The binder covers a patch of a Cellvibrionales serine-type D-Ala-D-Ala carboxypeptidase where short strands meet loops and part of a helix. This surface mixes nonpolar side chains and exposed backbone with several arginines.

Target sequence: MNTSLFAQLTGQTDTHIVSNATDCPVHKALVEPWCLLAERAAARGIQMRVASGFRSFSRQLMLWNAKANGTRPVLNDRSEAIDVATVDDETLVFAILRWSALPGASRHHWGCDVDVYDAAAVPRDYALRLVPEEYLPGGPFQLLSRWLDESGLMDDGFFRPYAEDRGGVAPELWHLSYRPLADEFASAMNQAQLQSLIENTDIALKDAILDNFHSIYSKFVVLPC

The starting design is a 63-residue minibinder that lays its third helix across the patch, with further contacts from its first helix and the following loop.

Starting sequence: MDERLEKLLEASRRAKASEDFERLIEVWERLAELGEELYGEAAKRFFPNELQNVRIMKSAFMR

This is the structural model for those sequences.
């Protein structure tokens, strides 16, 4: 595997990222297709903005450890925080993986994945939760979700990598990916290299992760992209 | 461009690149005040809308 590509793939470098071309840092080749998508949304009264773009390896590691130690919430499928002190390590690993990637395995490392919202649908002091009810019928972003389904995602550009519940990462209606870039990164992912990266990382729950690594990789890292 | 505006926009670029959302919010609060001072009515949508997005980015990141 190309060492430079693996560093980008796992968020260990930002050489593929531009920080100030759109709302969030993103892959340099994402900027133009994103702007076109946002313009199409604007034509329908949807002010689509990016809430989250590129995330580095070290930042994902910090988020993972914070969830494992209970300083950040780990949510169940009903968007309710679990009590992390009441579950064993293996249960906690899979509870975190439901909504959060291992450091090195996050699609946000690639810079071609964005979490989106509709700024026209909420007040300026709205605190975004990134939970399904915000995007389902009755939520403030139901118009955005419908437009994406009926028009915005109908060409070969942007798609939802977590569109359906397949027993891995839960459905994320806010999460969009740009297929031409995502295909390159997905094809470069490698189980042995990722496992070695985790072995050499000061990551919470390491033994439980490694004891289950093949299952975790097949269910949460490999996607039908 | 106003020199104060240039310095704040540069501070925004650095804060965004380093994922320092607390600093990014602080910078855009100052940009919103300066934008109103410099441009009045013409700035009433742009700077507050950008501040909204920065606050949204922080809330999403803290999730």
């Amino acid at each position: 595997m190309n060492t430079s590509l693996f560093a980008q793939l796992t968020g260990q470098t930002d050489t593929h990222i531009v920080s100030n071309a759109t709302d969030c840092p993103v892959h340099k080749a994402l900027v133009e297709p994103w702007c076109l998508l946002a313009e199409r949304a604007a034509a329908r009264g949807i002010q689509m903005r990016v809430a989250s773009g590129f995330r580095s390896f070290s930042r994902q590691l910090m988020l993972w450890n914070a969830k494992a130690n209970g300083t950040r919430p780990v949510l169940n499928d009903r968007s309710e925080a679990i009590d992390v002190a009441t579950v064993d390590d293996e249960t906690l690993v899979f509870a975190i993986l439901r909504w959060s990637a291992l450091p090195g395995a996050s699609r946000h490392h690639w810079g071609c994945d964005v979490d989106v919202y509709d700024a026209a649908a909420v007040p300026r002091d709205y605190a975004l939760r990134l939970v399904p009810e915000e995007y389902l019928p009755g939520g403030p972003f139901q118009l955005l979700s419908r437009w994406l389904d009926e028009s915005g995602l109908m060409d070969d550009g942007f798609f939802r990598p977590y569109a359906e519940d397949r027993g891995g990462v839960a459905p994320e209606l806010w999460h969009l990916s740009y297929r031409p870039l995502a295909d390159e990164f997905a094809s470069a992912m490698n189980q042995a290299q990722l496992q070695s990266l985790i072995e050499n990382t000061d990551i919470a729950l390491k033994d439980a992760i490694l004891d289950n690594f093949h299952s975790i990789y097949s269910k949460f890292v490999v996607l039908p992209c | 461009m106003d020199e104060r505006l240039e310095k704040l926009l540069e501070a925004s670029r650095r804060a965004k690149a380093s994922e320092d959302f607390e600093r990014l919010i602080e910078v855009w609060e100052r940009l919103a005040e300066l934008g109103e001072e410099l441009y009045g009515e013409a700035a009433k949508r742009f700077f507050p809308n950008e501040l909204q997005n920065v606050r949204i980015m922080k809330s999403a990141f803290m999730r």

All structures and binding effects described here are computed predictions, and none has been measured. Each mutant is built on and compared with the running best, initially the starting design. Target residues are labelled as such, and all others belong to the binder.

## Mutant 1

E50M + F61W reduces predicted binding. On helix 3, E50 forms a salt bridge with target R49, although it also lies near the negative charge of target D23. F61 rests against target R59 and M62. The mutant cannot be placed reliably on the target, so its contacts are unknown. Methionine cannot form the salt bridge, which is a plausible cost, but the effects of the two edits are not separated.

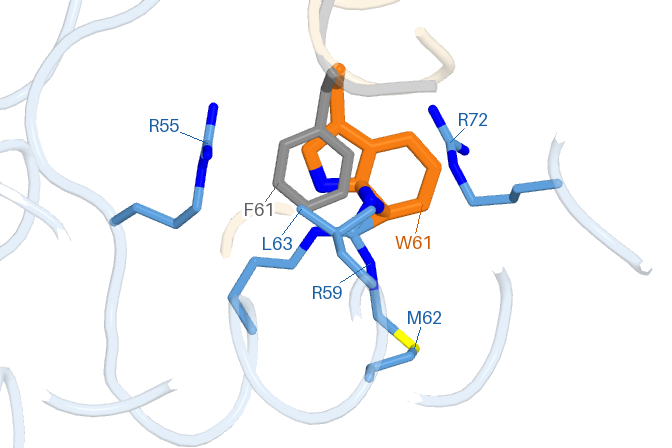
F61W is shown with the old side chain in gray, the new one in orange, and target R55, R59, M62 and R72 in blue. These views use one predicted model apiece and draw its polar contacts as dashes; the text counts only contacts that most of the models share.

## Mutant 2

With P48E + N53D, the modelled interaction gets much weaker. In the starting design, P48 on helix 3 leans on target R124, while N53 hydrogen-bonds to target Y117 and the backbone of target V50. No dependable binding geometry emerges for the mutant. Aspartate resembles asparagine in shape, but its side chain cannot donate a hydrogen bond, and its charge may be unwelcome beside target D23.

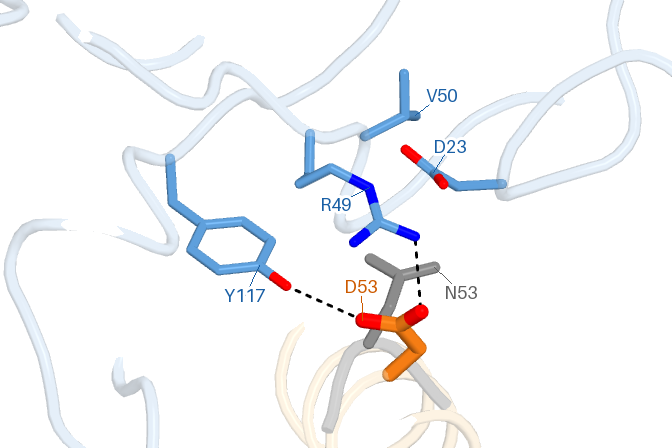
N53D is shown among target D23, R49, V50 and Y117.

## Mutant 3

E19Q + F61W greatly improves predicted binding. In the loop after helix 1, E19 forms a salt bridge with target R59, whereas neutral Q19 lies against target P25 and hydrogen-bonds to the backbone of target F54. W61 packs against target R55 and R59, and its backbone hydrogen bond moves from target R72 to target R59. The backbones of R13 and A60 also gain hydrogen bonds, to target N20 and R55 respectively.

A broad indole ring suits the flat face of an arginine, and releasing target R59 from E19 may help the ring settle. F61W also appears in mutant 1, so the accompanying edit matters. This mutant becomes the running best.

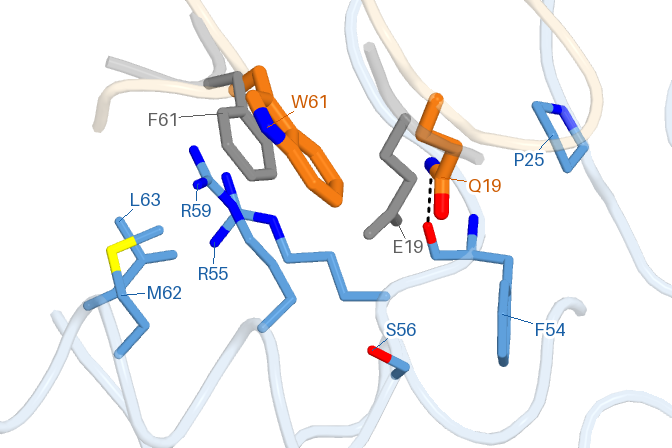
E19Q and F61W appear with target P25, F54, R55 and R59.

## Mutant 4

Q19D + P48E makes the design far less likely to bind, by the model. The edits replace the residues touching target P25, F54 and R124, and no trustworthy complex results. Aspartate lacks the reach and the donor group that probably let Q19 bond to the target backbone. P48E is shared with mutant 2, however, and could contribute to both losses.

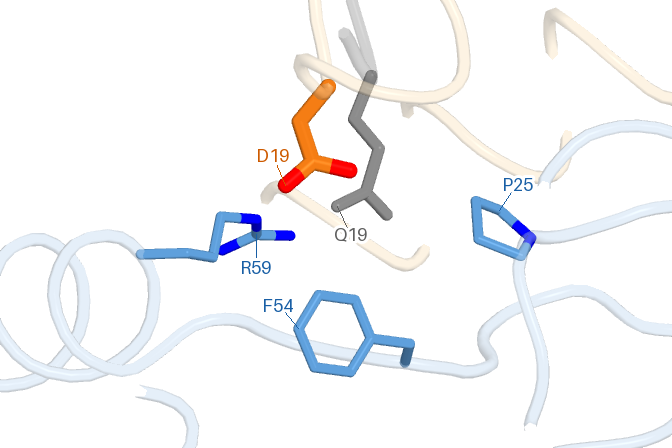
Q19D is drawn beside target P25, F54 and R59.

## Mutant 5

The modelled interaction gets stronger with F21Y + S59Q. Near the end of helix 3, S59 only grazes target L128, while the longer Q59 hydrogen-bonds to that residue's backbone and packs against target A127. On helix 2, position 21 goes from no consistent contact to a light touch on target P25. Elsewhere, M62 gains packing against target R72, and W61 loses its packing against target R55. Glutamine's reach is the likelier explanation, though it is not tested alone. Both edits are carried forward.

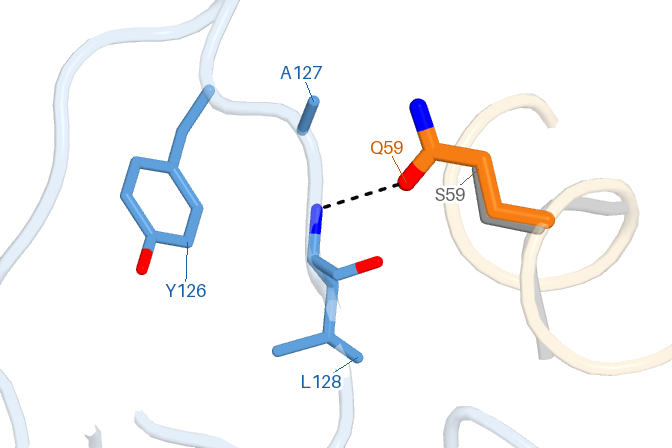
S59Q is shown next to target Y126, A127 and L128.

## Mutant 6

M57W + R63A sharply reduces predicted binding. M57, on helix 3, fits against target D23, C24 and A51, and the terminal R63 hydrogen-bonds to target K67 and R129. The model finds no convincing placement for the mutant. A rigid tryptophan may not fit where flexible methionine does, and trimming R63 may loosen the end of the chain.

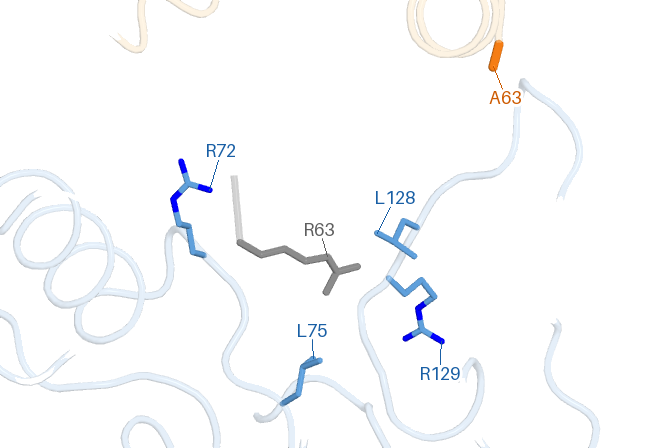
R63A is overlaid on the earlier design's pose, with target R72, L75, L128 and R129.

## Mutant 7

R45H + A60Y leaves the modelled interaction much weaker. On helix 3, H45 hydrogen-bonds to target R124, which R45 hardly reaches. A60 sits against target A51 and bonds through its backbone to target R55, whereas Y60 contacts target S52, D115 and L130 and hydrogen-bonds to target D115. These new contacts do not explain the loss by themselves. One possibility is that alanine lets the helix lie close to the target in a way that tyrosine cannot.

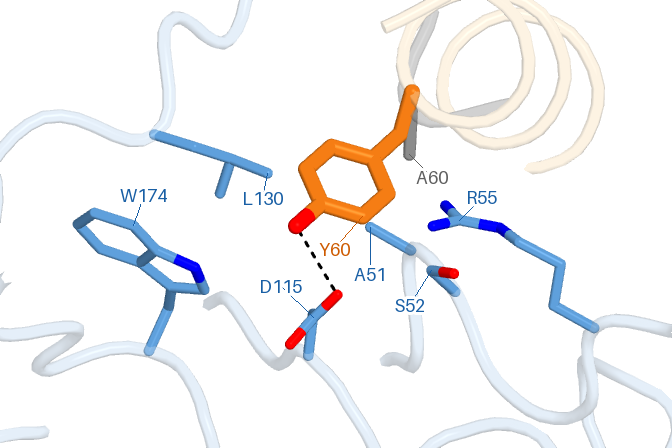
A60Y is shown among target A51, S52, R55, D115 and L130.

## Mutant 8

P48V + N49D is less likely to bind, by the model. Valine preserves proline's packing against target R124, and D49 turns a hydrogen bond to that arginine into a salt bridge. W61 also regains contact with target R55. However, the binder's R45 now lies close to target R124, and repulsion between them may outweigh the gains.

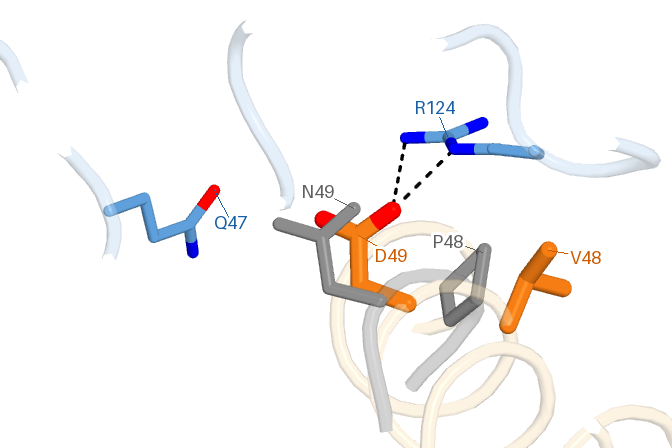
P48V and N49D appear with target Q47 and R124.

## Mutant 9

Predicted binding is reduced by R13S + I56M. On helix 1, R13 packs and hydrogen-bonds with target N20, which serine only brushes. On helix 3, M56 keeps isoleucine's contacts with target Y117 and L128 but trades target A51 for target Y126. Q59 gains some packing while K16 and Q19 lose some. Either a looser hold around helix 1 or the loss of isoleucine's branched shape could be responsible.

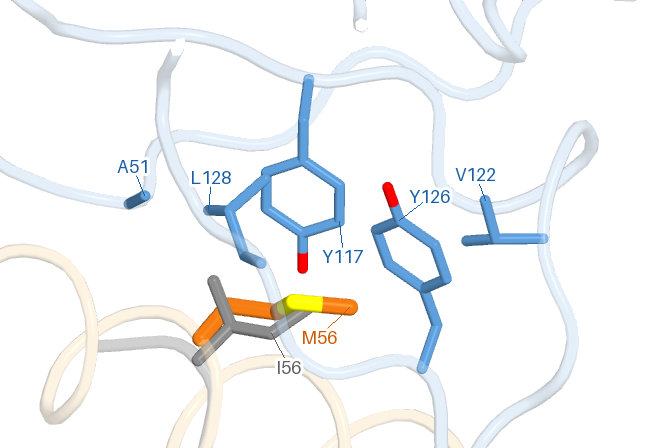
I56M is drawn with target A51, Y117, Y126 and L128.

## Mutant 10

A32Y + W61F weakens the modelled interaction. Position 32, on helix 2, makes no lasting target contact with either side chain. F61 retains tryptophan's packing and backbone hydrogen bond with target R59, but Q19 no longer packs against target P25, nor M57 against target D23. The larger ring may help seat the wider interface, although an indirect effect of Y32 cannot be excluded.

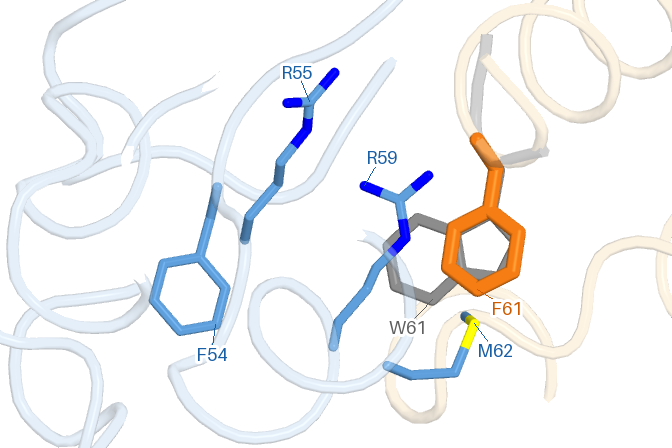
W61F is shown beside target F54, R55, R59 and M62.

## Mutant 11

With N49A + Q52E, predicted binding is reduced. Alanine gives up the hydrogen bond from N49 to target R124. A turn further along helix 3, E52 still packs against that arginine, but its hydrogen bond moves from the backbone of target P123 to that of target D125, bringing like charges together. The binder's R55 gains a salt bridge with target D125, while P48 loses its packing. Neutral amides appear to suit this mixed-charge loop better.

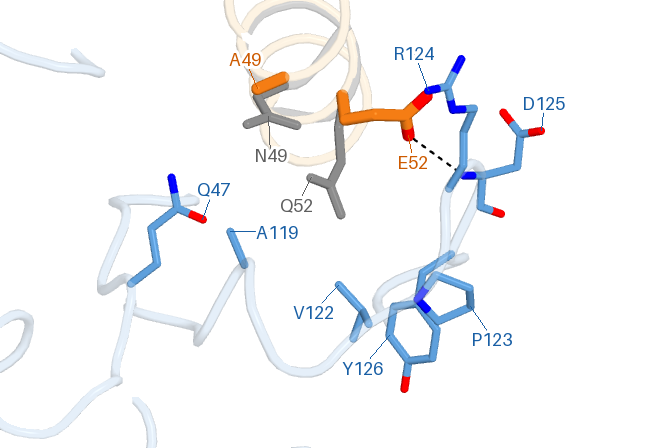
N49A and Q52E appear with target P123, R124 and D125.

## Mutant 12

By the model, P48W + A60E is far less likely to bind. Both edits enlarge compact residues, P48 against target R124 and A60 against target A51, and the mutant's position on the target is uncertain. Glutamate may be crowded or poorly solvated at position 60. A size limit would agree with mutant 7, but W48 may also contribute.

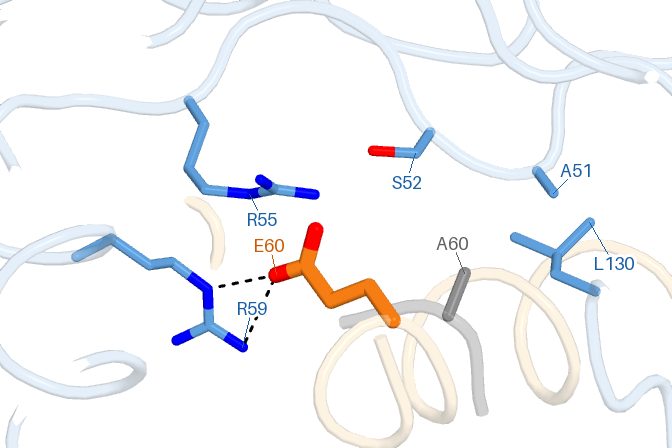
A60E is drawn among target A51, S52, R55, R59 and L130.

## Mutant 13

N53E + W61E greatly reduces predicted binding. E53 forms a salt bridge with target R49, but it sits near target D23 and lacks asparagine's hydrogen bonds to target V50 and Y117. E61 replaces aromatic packing with salt bridges to target R59 and R72 and contact with target L63. The binder shifts, so that Q19 reaches target S56 and R59 while helix 1 loses contacts with target N20. The added charge pairs seem unable to make up for the original fit.

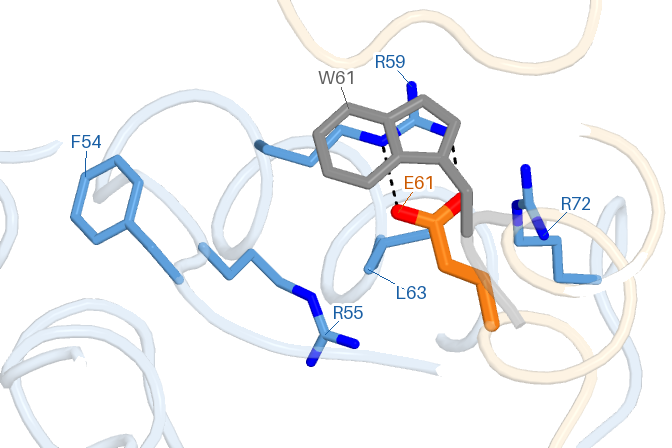
W61E is shown with target R55, R59, L63 and R72.

## Mutant 14

The modelled interaction gets weaker with R13T + M62Q. T13 keeps arginine's contacts with target N20. At the end of helix 3, Q62 retains the backbone hydrogen bond to target R72 but loses methionine's packing against it. That loss is a plausible cause, though threonine's lower preference for helices may also matter.

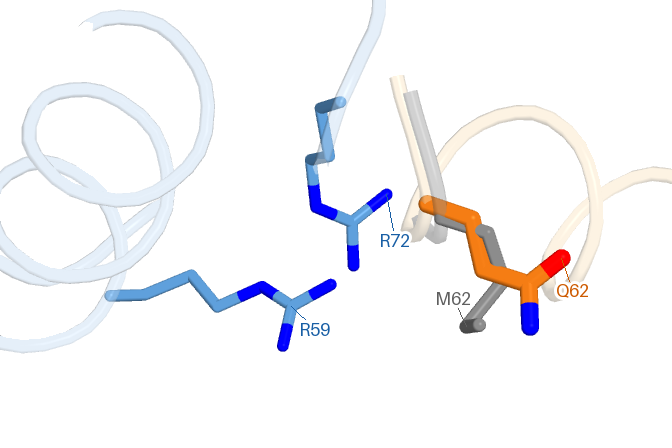
M62Q appears beside target R59 and R72.

## Mutant 15

N49L + I56L makes binding less likely, by the model. L49 cannot supply a side-chain hydrogen bond to target R124 and merely skims target Q47, R49 and A119. L56 still meets target Y117 and L128 but not target A51, and M57 loses its packing against target D23. Methionine at position 56 also misses target A51, which suggests that isoleucine's branch near the backbone fills that space.

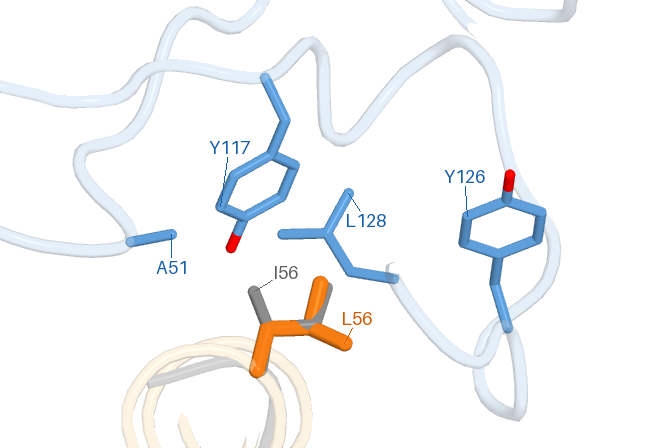
I56L is shown among target A51, Y117, Y126 and L128.

## Mutant 16

K16R + R45D improves predicted binding. On helix 1, R16 keeps lysine's contact with target N20 and its hydrogen bond to the backbone of target D23, but no longer packs against target D23 or P25. Where R45 makes only glancing contact with target R124, D45 forms a salt bridge. The charge reversal is the more evident explanation, although the edits are not tested separately. Both join the running best.

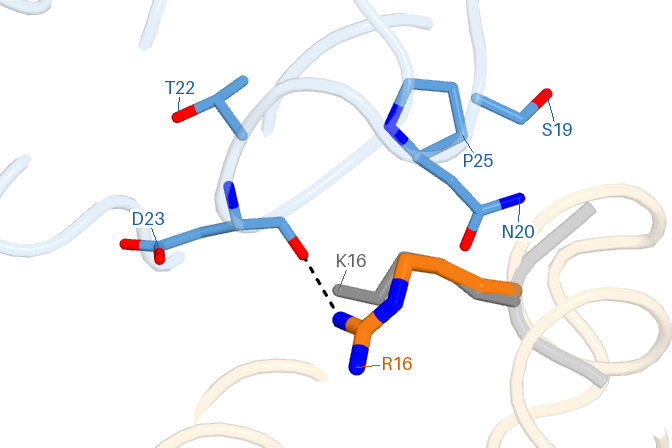
K16R is drawn with target N20, D23 and P25.

## Mutant 17

With D45Y + W61H, the modelled interaction gets much weaker. Y45 loses the salt bridge and scarcely meets target R124. In the running best, W61 lies against both target R55 and R59, whereas the smaller H61 packs and hydrogen-bonds only with target R59. A60 also loses its backbone hydrogen bond to target R55. The helix probably suffers from being loosened at both ends.

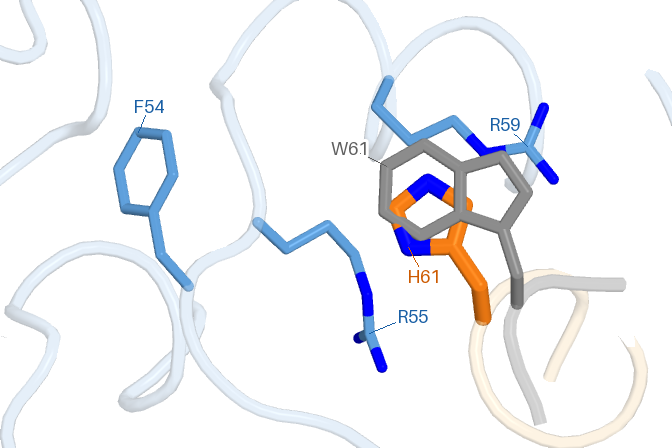
W61H is shown beside target F54, R55 and R59.

## The final design

The overall best is mutant 16, which carries K16R + E19Q + F21Y + R45D + S59Q + F61W. Its predicted binding is greatly improved over the start, and its interface is modelled with confidence.

Final sequence: MDERLEKLLEASRRARASQDYERLIEVWERLAELGEELYGEAAKDFFPNELQNVRIMKQAWMR

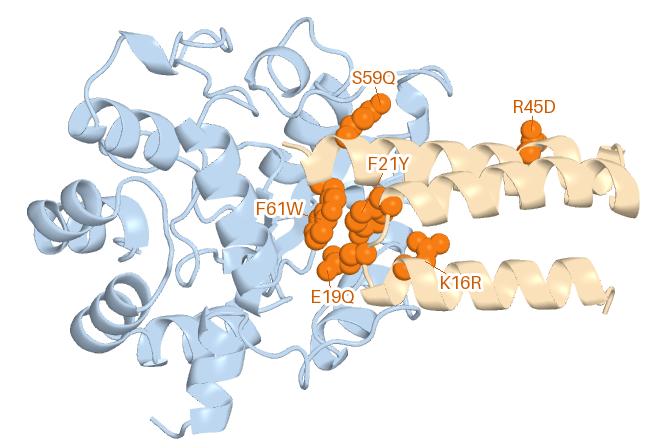
The final complex is shown with the target in pale blue, the binder in pale orange, and side chains that differ from the start as orange spheres.

Because every mutant pairs two edits, the preferences at individual positions are inferences. The predictions favor a helix with a closely fitted nonpolar center over target A51: branched I56, flexible M57 and small A60. At its far end they favor a large aromatic, W61, against target R55 and R59, and M62 against target R72.

Around this center, the model prefers neutral amides. Q19, Q52, N53 and Q59 bond to exposed target backbone, and N49 bonds to target R124 beside the compact P48. Acidic side chains suit position 45, facing target R124, and position 50, facing target R49. R13 and R16 hold the loop around target N20, and R63 secures the binder's tail.

The predictions disfavor extra bulk at positions 57 and 60, smaller side chains at 61, and acids in place of the amides at 19, 49, 52 and 53. Even on this arginine-rich surface, a new salt bridge appears to help only when the surrounding packing and hydrogen bonds survive and no like charges are brought together.